The target is a polyketide cyclase from an unclassified Rhizobacter, possibly a single domain of it: MLQDVRIVTTSIAVPWQVVYEFARQPSLLPQWASGLAAGIVEEDGRWFGDSPMGRVQIEMAPDNPYGVLDHDVTLPDGTVFSNPMRAVANGDGCELSFTVFRADGVDSAQFEKDCAHVAGDLQALKRLMESRAHR

The starting binder is a nanobody: QVQLQESGGGLVQAGGSLRLSCAASGRTDSIYTMAWFRQTPGKEREFVAAIILRSGSTLYADSVKGRLTISRGNAKNTVSLQMNVLKPDDTAVYYCAANGANSYKGYAYWGQGTQVTVSS

Modelled complex:
């Protein structure tokens, strides 16, 4: 029943509300999420990106006051990859966390690559946020 | 550890309607997606529609868009498939399927199927 898991984190020197508002917008994902660098399109209020597994639907959690940035990636056969992500206060800044599950069918080597990809994406978001704050 | 039970199949004339239902029981707290598949003899199972239980978001095969509608039922962990303007080509055994998130192995749980027969 339990899957292997790793929580990947980064600290961002920008207020958490600012990070949350940027990261929750699907149209901005290509600026920091490497898997969507080719772009994301909106069709009838739904967001889609191209992936090796086909055209996937991306759905963000509803707007909320708690920093919940959870998002679902739905494959063409309706199976879903759930991506829990949180932005919380860290002093005057933000602590961002992303929970990476080792999906069924993924071996340890690929799981390590997945965790590294997420870590890289969070670092890209950190650099983007901190540069926009004109530090 | 999850059981799925379909109901609502039967014989219907072309142009008619049927509503299929599927109820999940057992350890249902792990279910993230429920779906309908169908199969005719000698062919592989074909995806029809899926719904994410938490959000209600739906996905449809191109062959059924506009005629078949998946929705969450009134009872917890129940989904239905409203089938309108049925065609003889829709004749098949319809299977309910369910899965948790984060798997490349497809759907883990399957019902026994319910026969839908559309006569001309």
């Amino acid at each position: 029943m339990l899957q292997d898991v790793r929580i990947v984190t980064t600290s961002i020197a920008v207020p958490w509300q600012v990070v949350y508002e940027f990261a929750r917008q699907p149209s901005l994902l290509p600026q920091w999420a490497s898997g969507l660098a080719a772009g994301i399109v909106e069709e009838d209020g739904r967001w889609f990106g191209d992936s090796p597994m086909g055209r996937v639907q991306i759905e963000m959690a509803p707007d909320n006051p708690y920093g919940v940035l959870d998002h679902d990636v739905t494959l063409p056969d309706g199976t879903v990859f759930s991506n829990p992500m949180r932005a919380v206060a860290n002093g005057d800044g933000c602590e961002l966390s992303f929970t990476v599950f080792r999906a069924d069918g993924v071996d340890s080597a690929q799981f390590e690559k997945d965790c590294a990809h997420v870590a890289g994406d969070l670092q890209a978001l950190k650099r983007l946020m901190e540069s926009r704050a004109h530090r | 550890q999850v059981q799925l039970q379909e109901s609502g199949g039967g014989l219907v004339q072309a142009g008619g309607s049927l509503r299929l239902s599927c109820a999940a029981s057992g350890r249902t707290d792990s279910i993230y997606t429920m779906a309908w598949f169908r199969q005719t003899p000698g062919k592989e199972r074909e995806f029809v529609a899926a719904i994410i239980l938490r959000s209600g978001s739906t996905l449809y095969a191109d062959s059924v868009k506009g005629r078949l509608t998946i929705s969450r039922g009134n009872a917890k962990n129940t989904v239905s498939l409203q089938m309108n303007v049925l065609k003889p080509d829709d004749t098949a055994v319809y299977y309910c399927a369910a899965n948790g998130a984060n798997s490349y192995k497809g759907y883990a749980y399957w019902g026994q199927g319910t026969q839908v027969t559309v006569s001309s």

The site lies on target strands carrying Glu59, Asp72, Val80 and Ser82, and on neighboring loops that include Asp70, Asp77 and Asp104. Residues are numbered sequentially along each chain, without an antibody numbering scheme. All structures and binding effects here are computed from modelled interfaces, not measured.

## Round 1: position 103

Following mutation of the binder's serine 103 to valine, the complex is predicted to be much less stable. Ser103, in CDR3, rests against target Asp104. Valine replaces its hydroxyl with a branched, nonpolar group that may suit an acidic neighbor poorly, although the variant has no reliable pose to confirm this. The starting design remains the parent sequence.

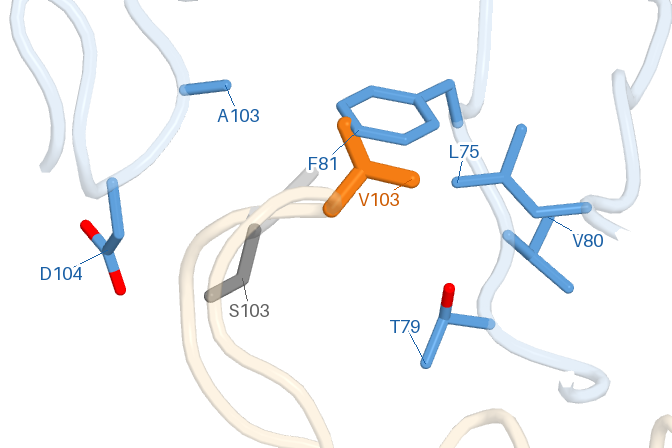
Serine 103 to valine, overlaid on the earlier pose near target Phe81 and Asp104, with the old side chain gray, the new one orange and target residues blue. In every panel, a dashed line is a polar contact in that particular model; the text goes by what most predictions agree on, which may be fewer bonds.

## Round 2: positions 55, 57 and 107

Changing the binder's serines 55 and 57 to tyrosine and tyrosine 107 to glutamine is predicted to be strongly unfavorable. Both CDR2 serines hydrogen-bond to target Glu59, while Tyr107 in CDR3 bonds to the target's Asp77 backbone and lies against Thr79. Tyrosine holds its hydroxyl much farther out than serine, perhaps overshooting the glutamate. The variant's position is uncertain, and no single mutation can be blamed.

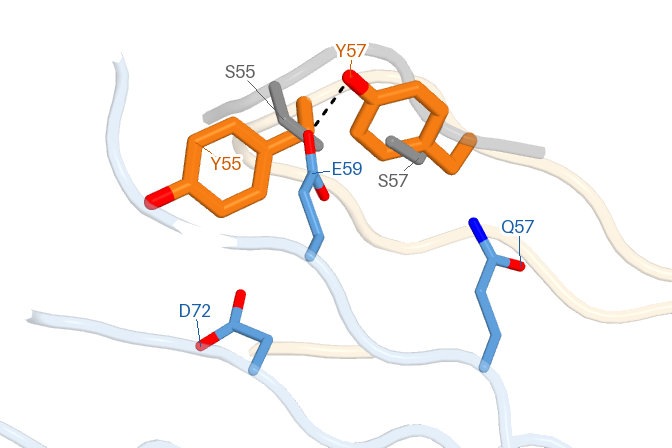
Serines 55 and 57 to tyrosine, with target Gln57, Glu59 and Asp72.

## Round 3: positions 57, 101 and 103

For the binder's serine 57 to threonine, alanine 101 to proline and serine 103 to arginine, the computed verdict on binding is very unfavorable. Ala101 only grazes the target, but its neighbor Asn102 pairs its backbone with target Val80 and Asp104. Proline could distort this stretch of CDR3. With three changes and no dependable pose, that remains conjecture.

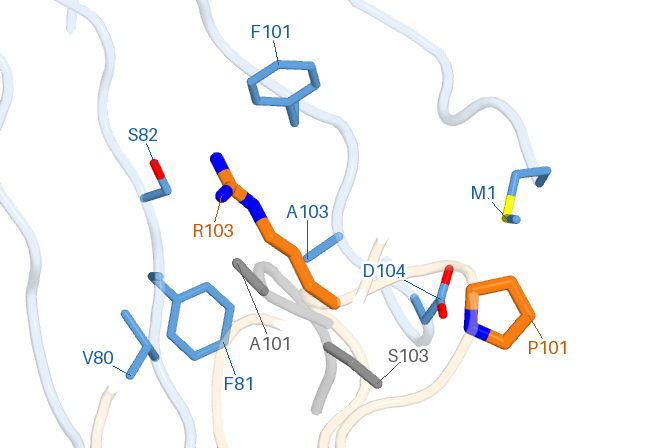
Serine 103 to arginine and alanine 101 to proline, overlaid on the earlier pose near target Val80, Ser82 and Asp104.

## Round 4: positions 55, 104 and 106

The binder's serine 55 goes to threonine, tyrosine 104 to tryptophan and glycine 106 to proline, and predicted binding worsens sharply. Tyr104 sits against target Met53, Phe81, Ala103 and Val106, while Gly106 brushes Thr79. A larger ring or a stiffer loop might disturb that fit, but the model cannot place this variant with confidence. The parent sequence is still the starting design.

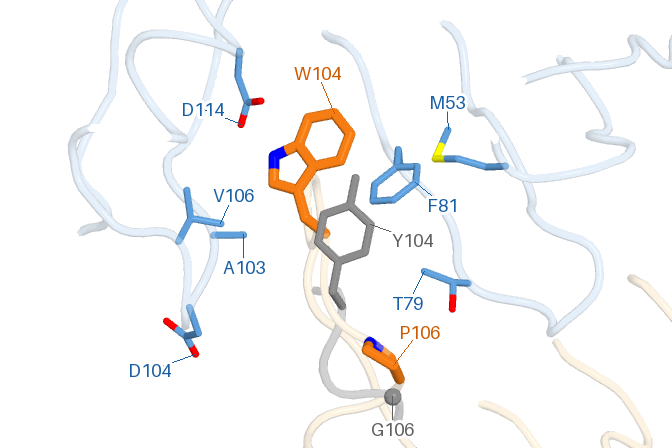
Tyrosine 104 to tryptophan and glycine 106 to proline, with target Met53, Thr79, Phe81 and Val106.

## Round 5: position 101

After the binder's alanine 101 becomes arginine, the modelled complex is more stable. Alanine scarcely reaches target Ser82, whereas arginine lies against it and forms a hydrogen bond. Elsewhere, binder Thr58 gains a hydrogen bond to target Arg46, and binder Ser55 loses its bond to Glu59. A long polar side chain appears to use space that alanine leaves empty. This variant becomes the parent sequence.

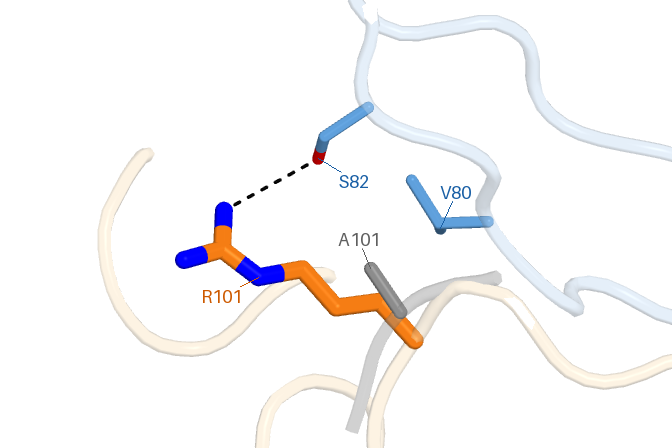
Alanine 101 to arginine, with target Val80 and Ser82.

## Round 6: positions 30, 50 and 55

Mutating the binder's serine 30 to glycine, alanine 50 to valine and serine 55 to arginine has a favorable predicted effect. Position 30, in CDR1, makes no lasting contact either way. In CDR2, Val50 settles against target Gly78, which alanine hardly touches.

Arg55 replaces a glancing contact with target Glu59 by packing against it, hydrogen-bonding to the Met60 backbone and forming a salt bridge with Asp72. A positive charge suits this acidic patch, though the gain belongs to the set. All three mutations are carried forward.

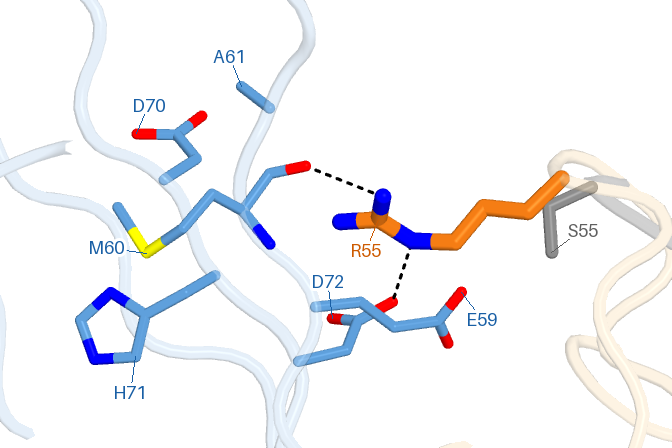
Serine 55 to arginine, with target Glu59, Met60 and Asp72.

## Round 7: positions 52, 57 and 58

With the binder's isoleucine 52 changed to tryptophan, serine 57 to alanine and threonine 58 to serine, the predicted verdict is strongly unfavorable. In the parent's CDR2, Ile52 packs against target Val80, Ser57 bonds to Glu59 and Thr58 bonds to Arg46. Alanine cannot keep the hydroxyl's bond, and tryptophan may crowd the valine. No trustworthy pose emerges to separate these possibilities.

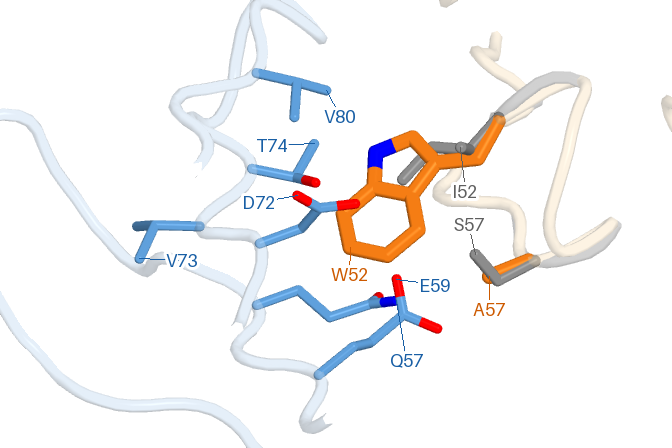
Isoleucine 52 to tryptophan and serine 57 to alanine, overlaid on the earlier pose near target Glu59, Asp72 and Val80.

## Round 8: positions 55, 102 and 105

Next come the binder's arginine 55 to asparagine, asparagine 102 to glutamine and lysine 105 to asparagine, and computed binding worsens greatly. The variant, which has no reliable pose, gives up positive charges beside target Asp72 and Asp104. It also lengthens Asn102, whose hydrogen bond to the target's Ser82 backbone may depend on a short reach.

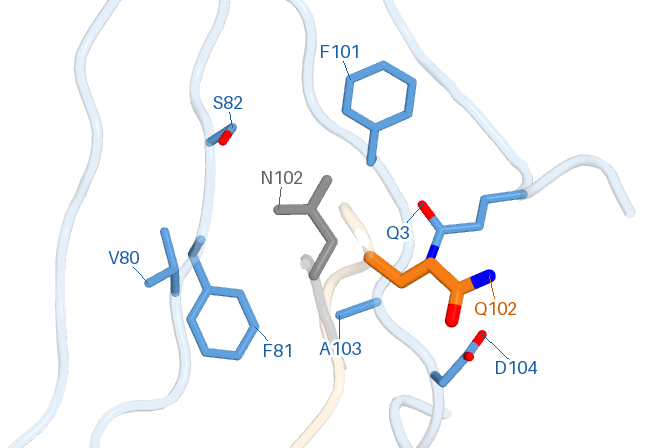
Asparagine 102 to glutamine, overlaid on the earlier pose near target Gln3, Phe81 and Ser82.

## Round 9: positions 52, 55 and 102

Following mutation of the binder's isoleucine 52 to threonine, arginine 55 to tyrosine and asparagine 102 to leucine, the complex is predicted to be far less stable. Threonine offers target Val80 less nonpolar surface, tyrosine cannot form a salt bridge with Asp72, and leucine has no amide for the Ser82 backbone. Any of these could matter, since the new contacts cannot be established.

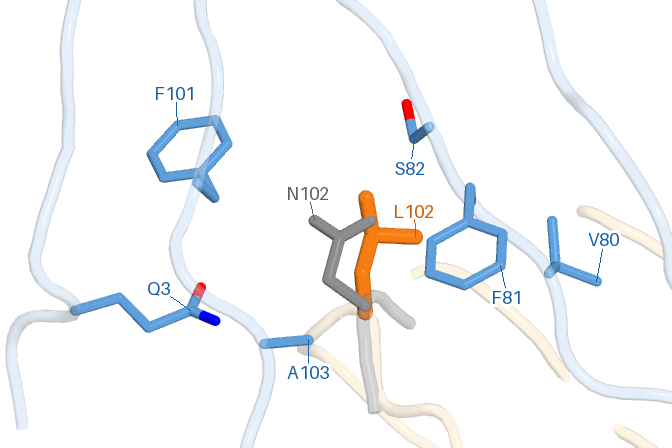
Asparagine 102 to leucine, with target Val80, Phe81 and Ser82.

## Round 10: position 103

Changing the binder's serine 103 to asparagine is very unfavorable in the prediction. Serine rests on target Asp104, but asparagine only skims it and Thr79. The neighbors loosen too: binder Asn102 loses its backbone bond to target Asp104, and binder Tyr104 loses contact with target Met53. Since both valine and asparagine fare poorly here, polarity alone seems insufficient to keep the loop seated.

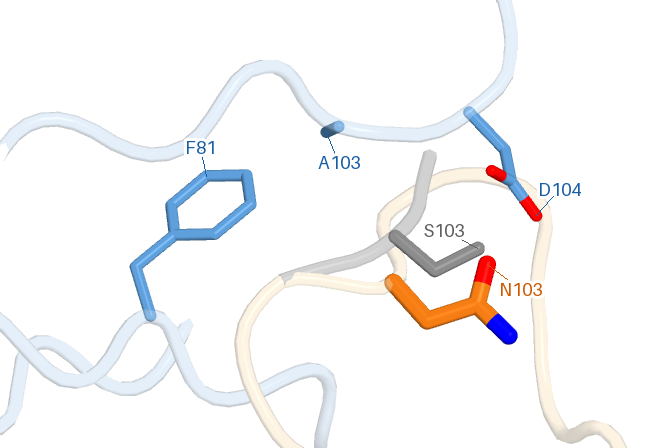
Serine 103 to asparagine, with target Phe81, Ala103 and Asp104.

## Round 11: positions 57, 101 and 103

For the binder's serine 57 to threonine, arginine 101 to proline and serine 103 to arginine, the modelled verdict is highly unfavorable. These are the residues introduced in round 3, and again the binder finds no convincing position. Here proline also removes the side chain that bonds to target Ser82. The round 6 design remains the parent sequence.

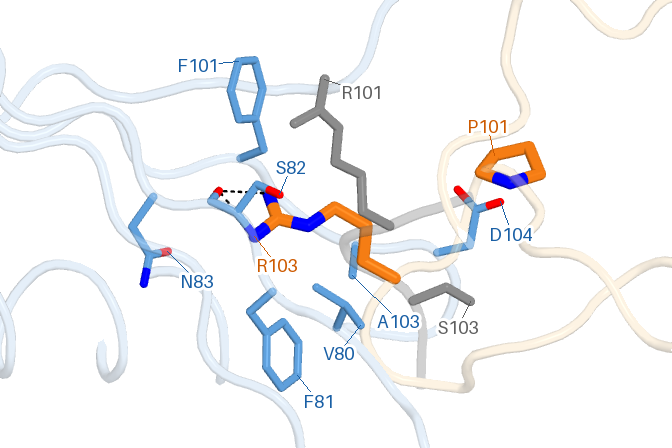
Serine 103 to arginine and arginine 101 to proline, with target Ser82, Phe101 and Asp104.

## Round 12: positions 29, 103 and 104

The binder's aspartate 29 goes to phenylalanine, serine 103 to arginine and tyrosine 104 to serine, and predicted binding improves. Position 29 has no steady contact before or after. Arg103 turns simple packing on target Asp104 into a salt bridge and a backbone hydrogen bond. Ser104 gives up the tyrosine's nonpolar contacts and backbone bond, while binder Arg101 gains a salt bridge with target Asp70.

The loop appears to trade aromatic packing for charge pairing. Arg103 also occurs in rounds 3 and 11, so its value seems to depend on the accompanying changes. All three mutations enter the parent sequence.

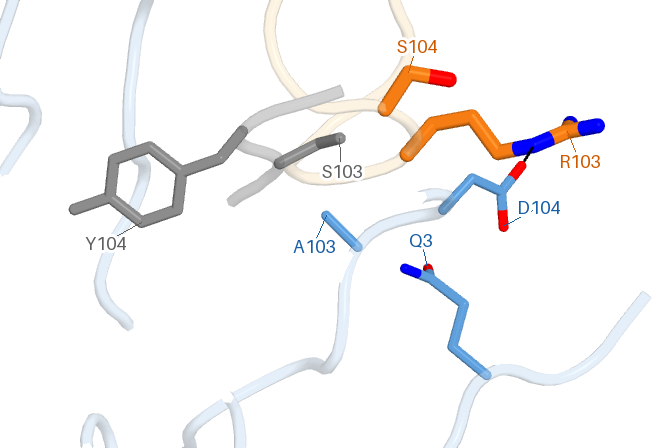
Tyrosine 104 to serine and serine 103 to arginine, with the old binder overlaid on the new pose near target Gln3, Ala103 and Asp104.

## Round 13: positions 32, 33 and 101

After the binder's tyrosine 32 becomes phenylalanine, threonine 33 serine and arginine 101 lysine, the computed complex is much less stable. In CDR1, Phe32 lacks the hydroxyl that bonds to target Asp72 and lies against Val80 instead; position 33 keeps its Val80 contact. Lys101 leaves target Asp70 and Ser82 to pair with Asp104, and binder Arg103 loses its bonds to that aspartate. Conservative substitutions can thus reorganize an interface, and keeping a charge does not guarantee keeping its partner.

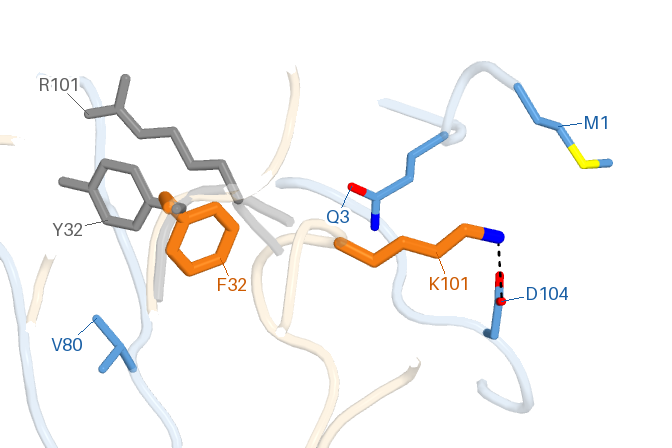
Arginine 101 to lysine and tyrosine 32 to phenylalanine, with the old binder overlaid on the new pose near target Gln3, Val80 and Asp104.

## Round 14: position 50

Mutating the binder's valine 50 to isoleucine has a strongly unfavorable predicted effect. Valine now only grazes target Thr74, Gly78 and Val80, whereas isoleucine packs against Gly78. Some contacts form elsewhere, but binder Leu59 leaves target Gln57 and Thr74, and binder Arg101 loses its Asp70 salt bridge. The extra carbon may shift the binder, although the contacts do not fully explain so large a loss.

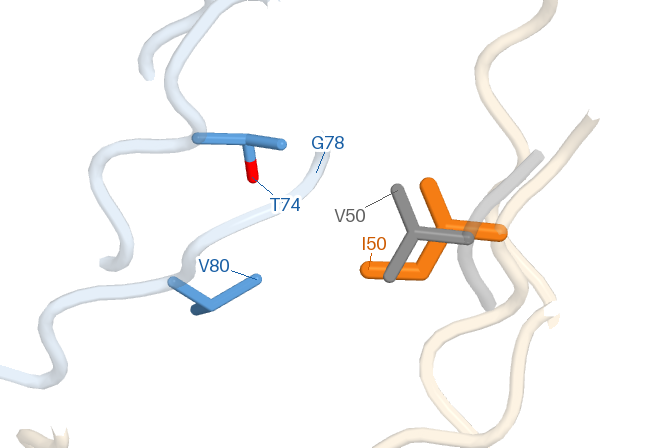
Valine 50 to isoleucine, with target Thr74, Gly78 and Val80.

## Round 15: position 55

For the binder's arginine 55 to asparagine, the predicted verdict on binding is very unfavorable. Arginine bonds to the backbone of target Glu59 and Met60 and pairs with Asp72. The shorter, neutral asparagine makes only a hydrogen bond to Glu59. This single mutation isolates the contribution of Arg55 and suggests that its reach and charge matter.

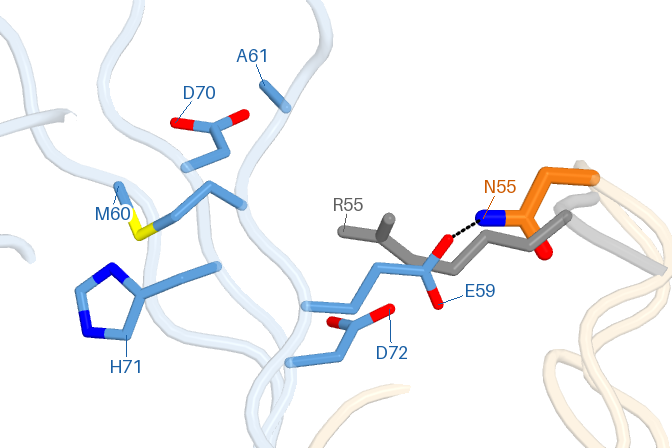
Arginine 55 to asparagine, with target Glu59, Met60 and Asp72.

## The final design

The best design overall comes from round 12: QVQLQESGGGLVQAGGSLRLSCAASGRTFGIYTMAWFRQTPGKEREFVAVIILRRGSTLYADSVKGRLTISRGNAKNTVSLQMNVLKPDDTAVYYCAANGRNRSKGYAYWGQGTQVTVSS

It carries Phe29, Gly30, Val50, Arg55, Arg101, Arg103 and Ser104. Its interface is modelled with confidence, and it is predicted to bind far better than the starting design.

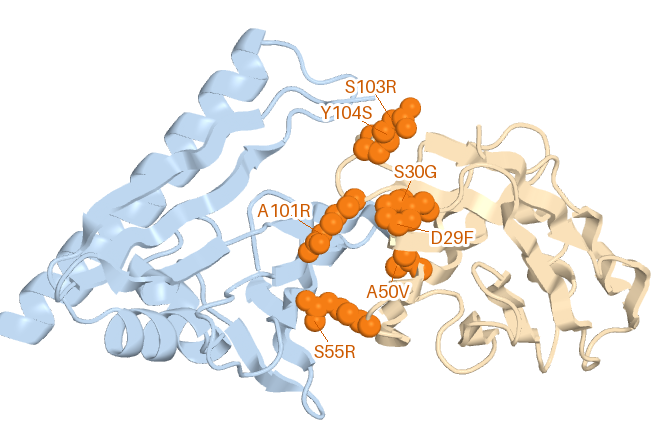
The final complex, with the target pale blue, the binder pale orange and side chains that differ from the start as orange spheres.

## What the target wants

The predictions favor long, positive side chains facing the target's aspartates: binder Arg55 at Asp72, Arg101 at Asp70 and Ser82, and Arg103 at Asp104. Single mutations support the first two; Arg103 is favored only alongside Phe29 and Ser104.

The favored interface also keeps binder hydroxyls at Tyr32 and Ser57 for target Asp72 and Glu59, and a short amide at Asn102 for the Ser82 backbone. Binder Thr33 and Ile52 provide compact packing against target Val80, while Phe47 and Tyr107 lay aromatic rings against the region around Gly78.

The predictions argue against isoleucine at binder position 50, asparagine at 55, and valine or asparagine at 103. Proline in CDR3, larger aromatics in CDR2, replacements for Asn102 and lysine at 101 also fare poorly, but only in combinations, so those warnings are less certain.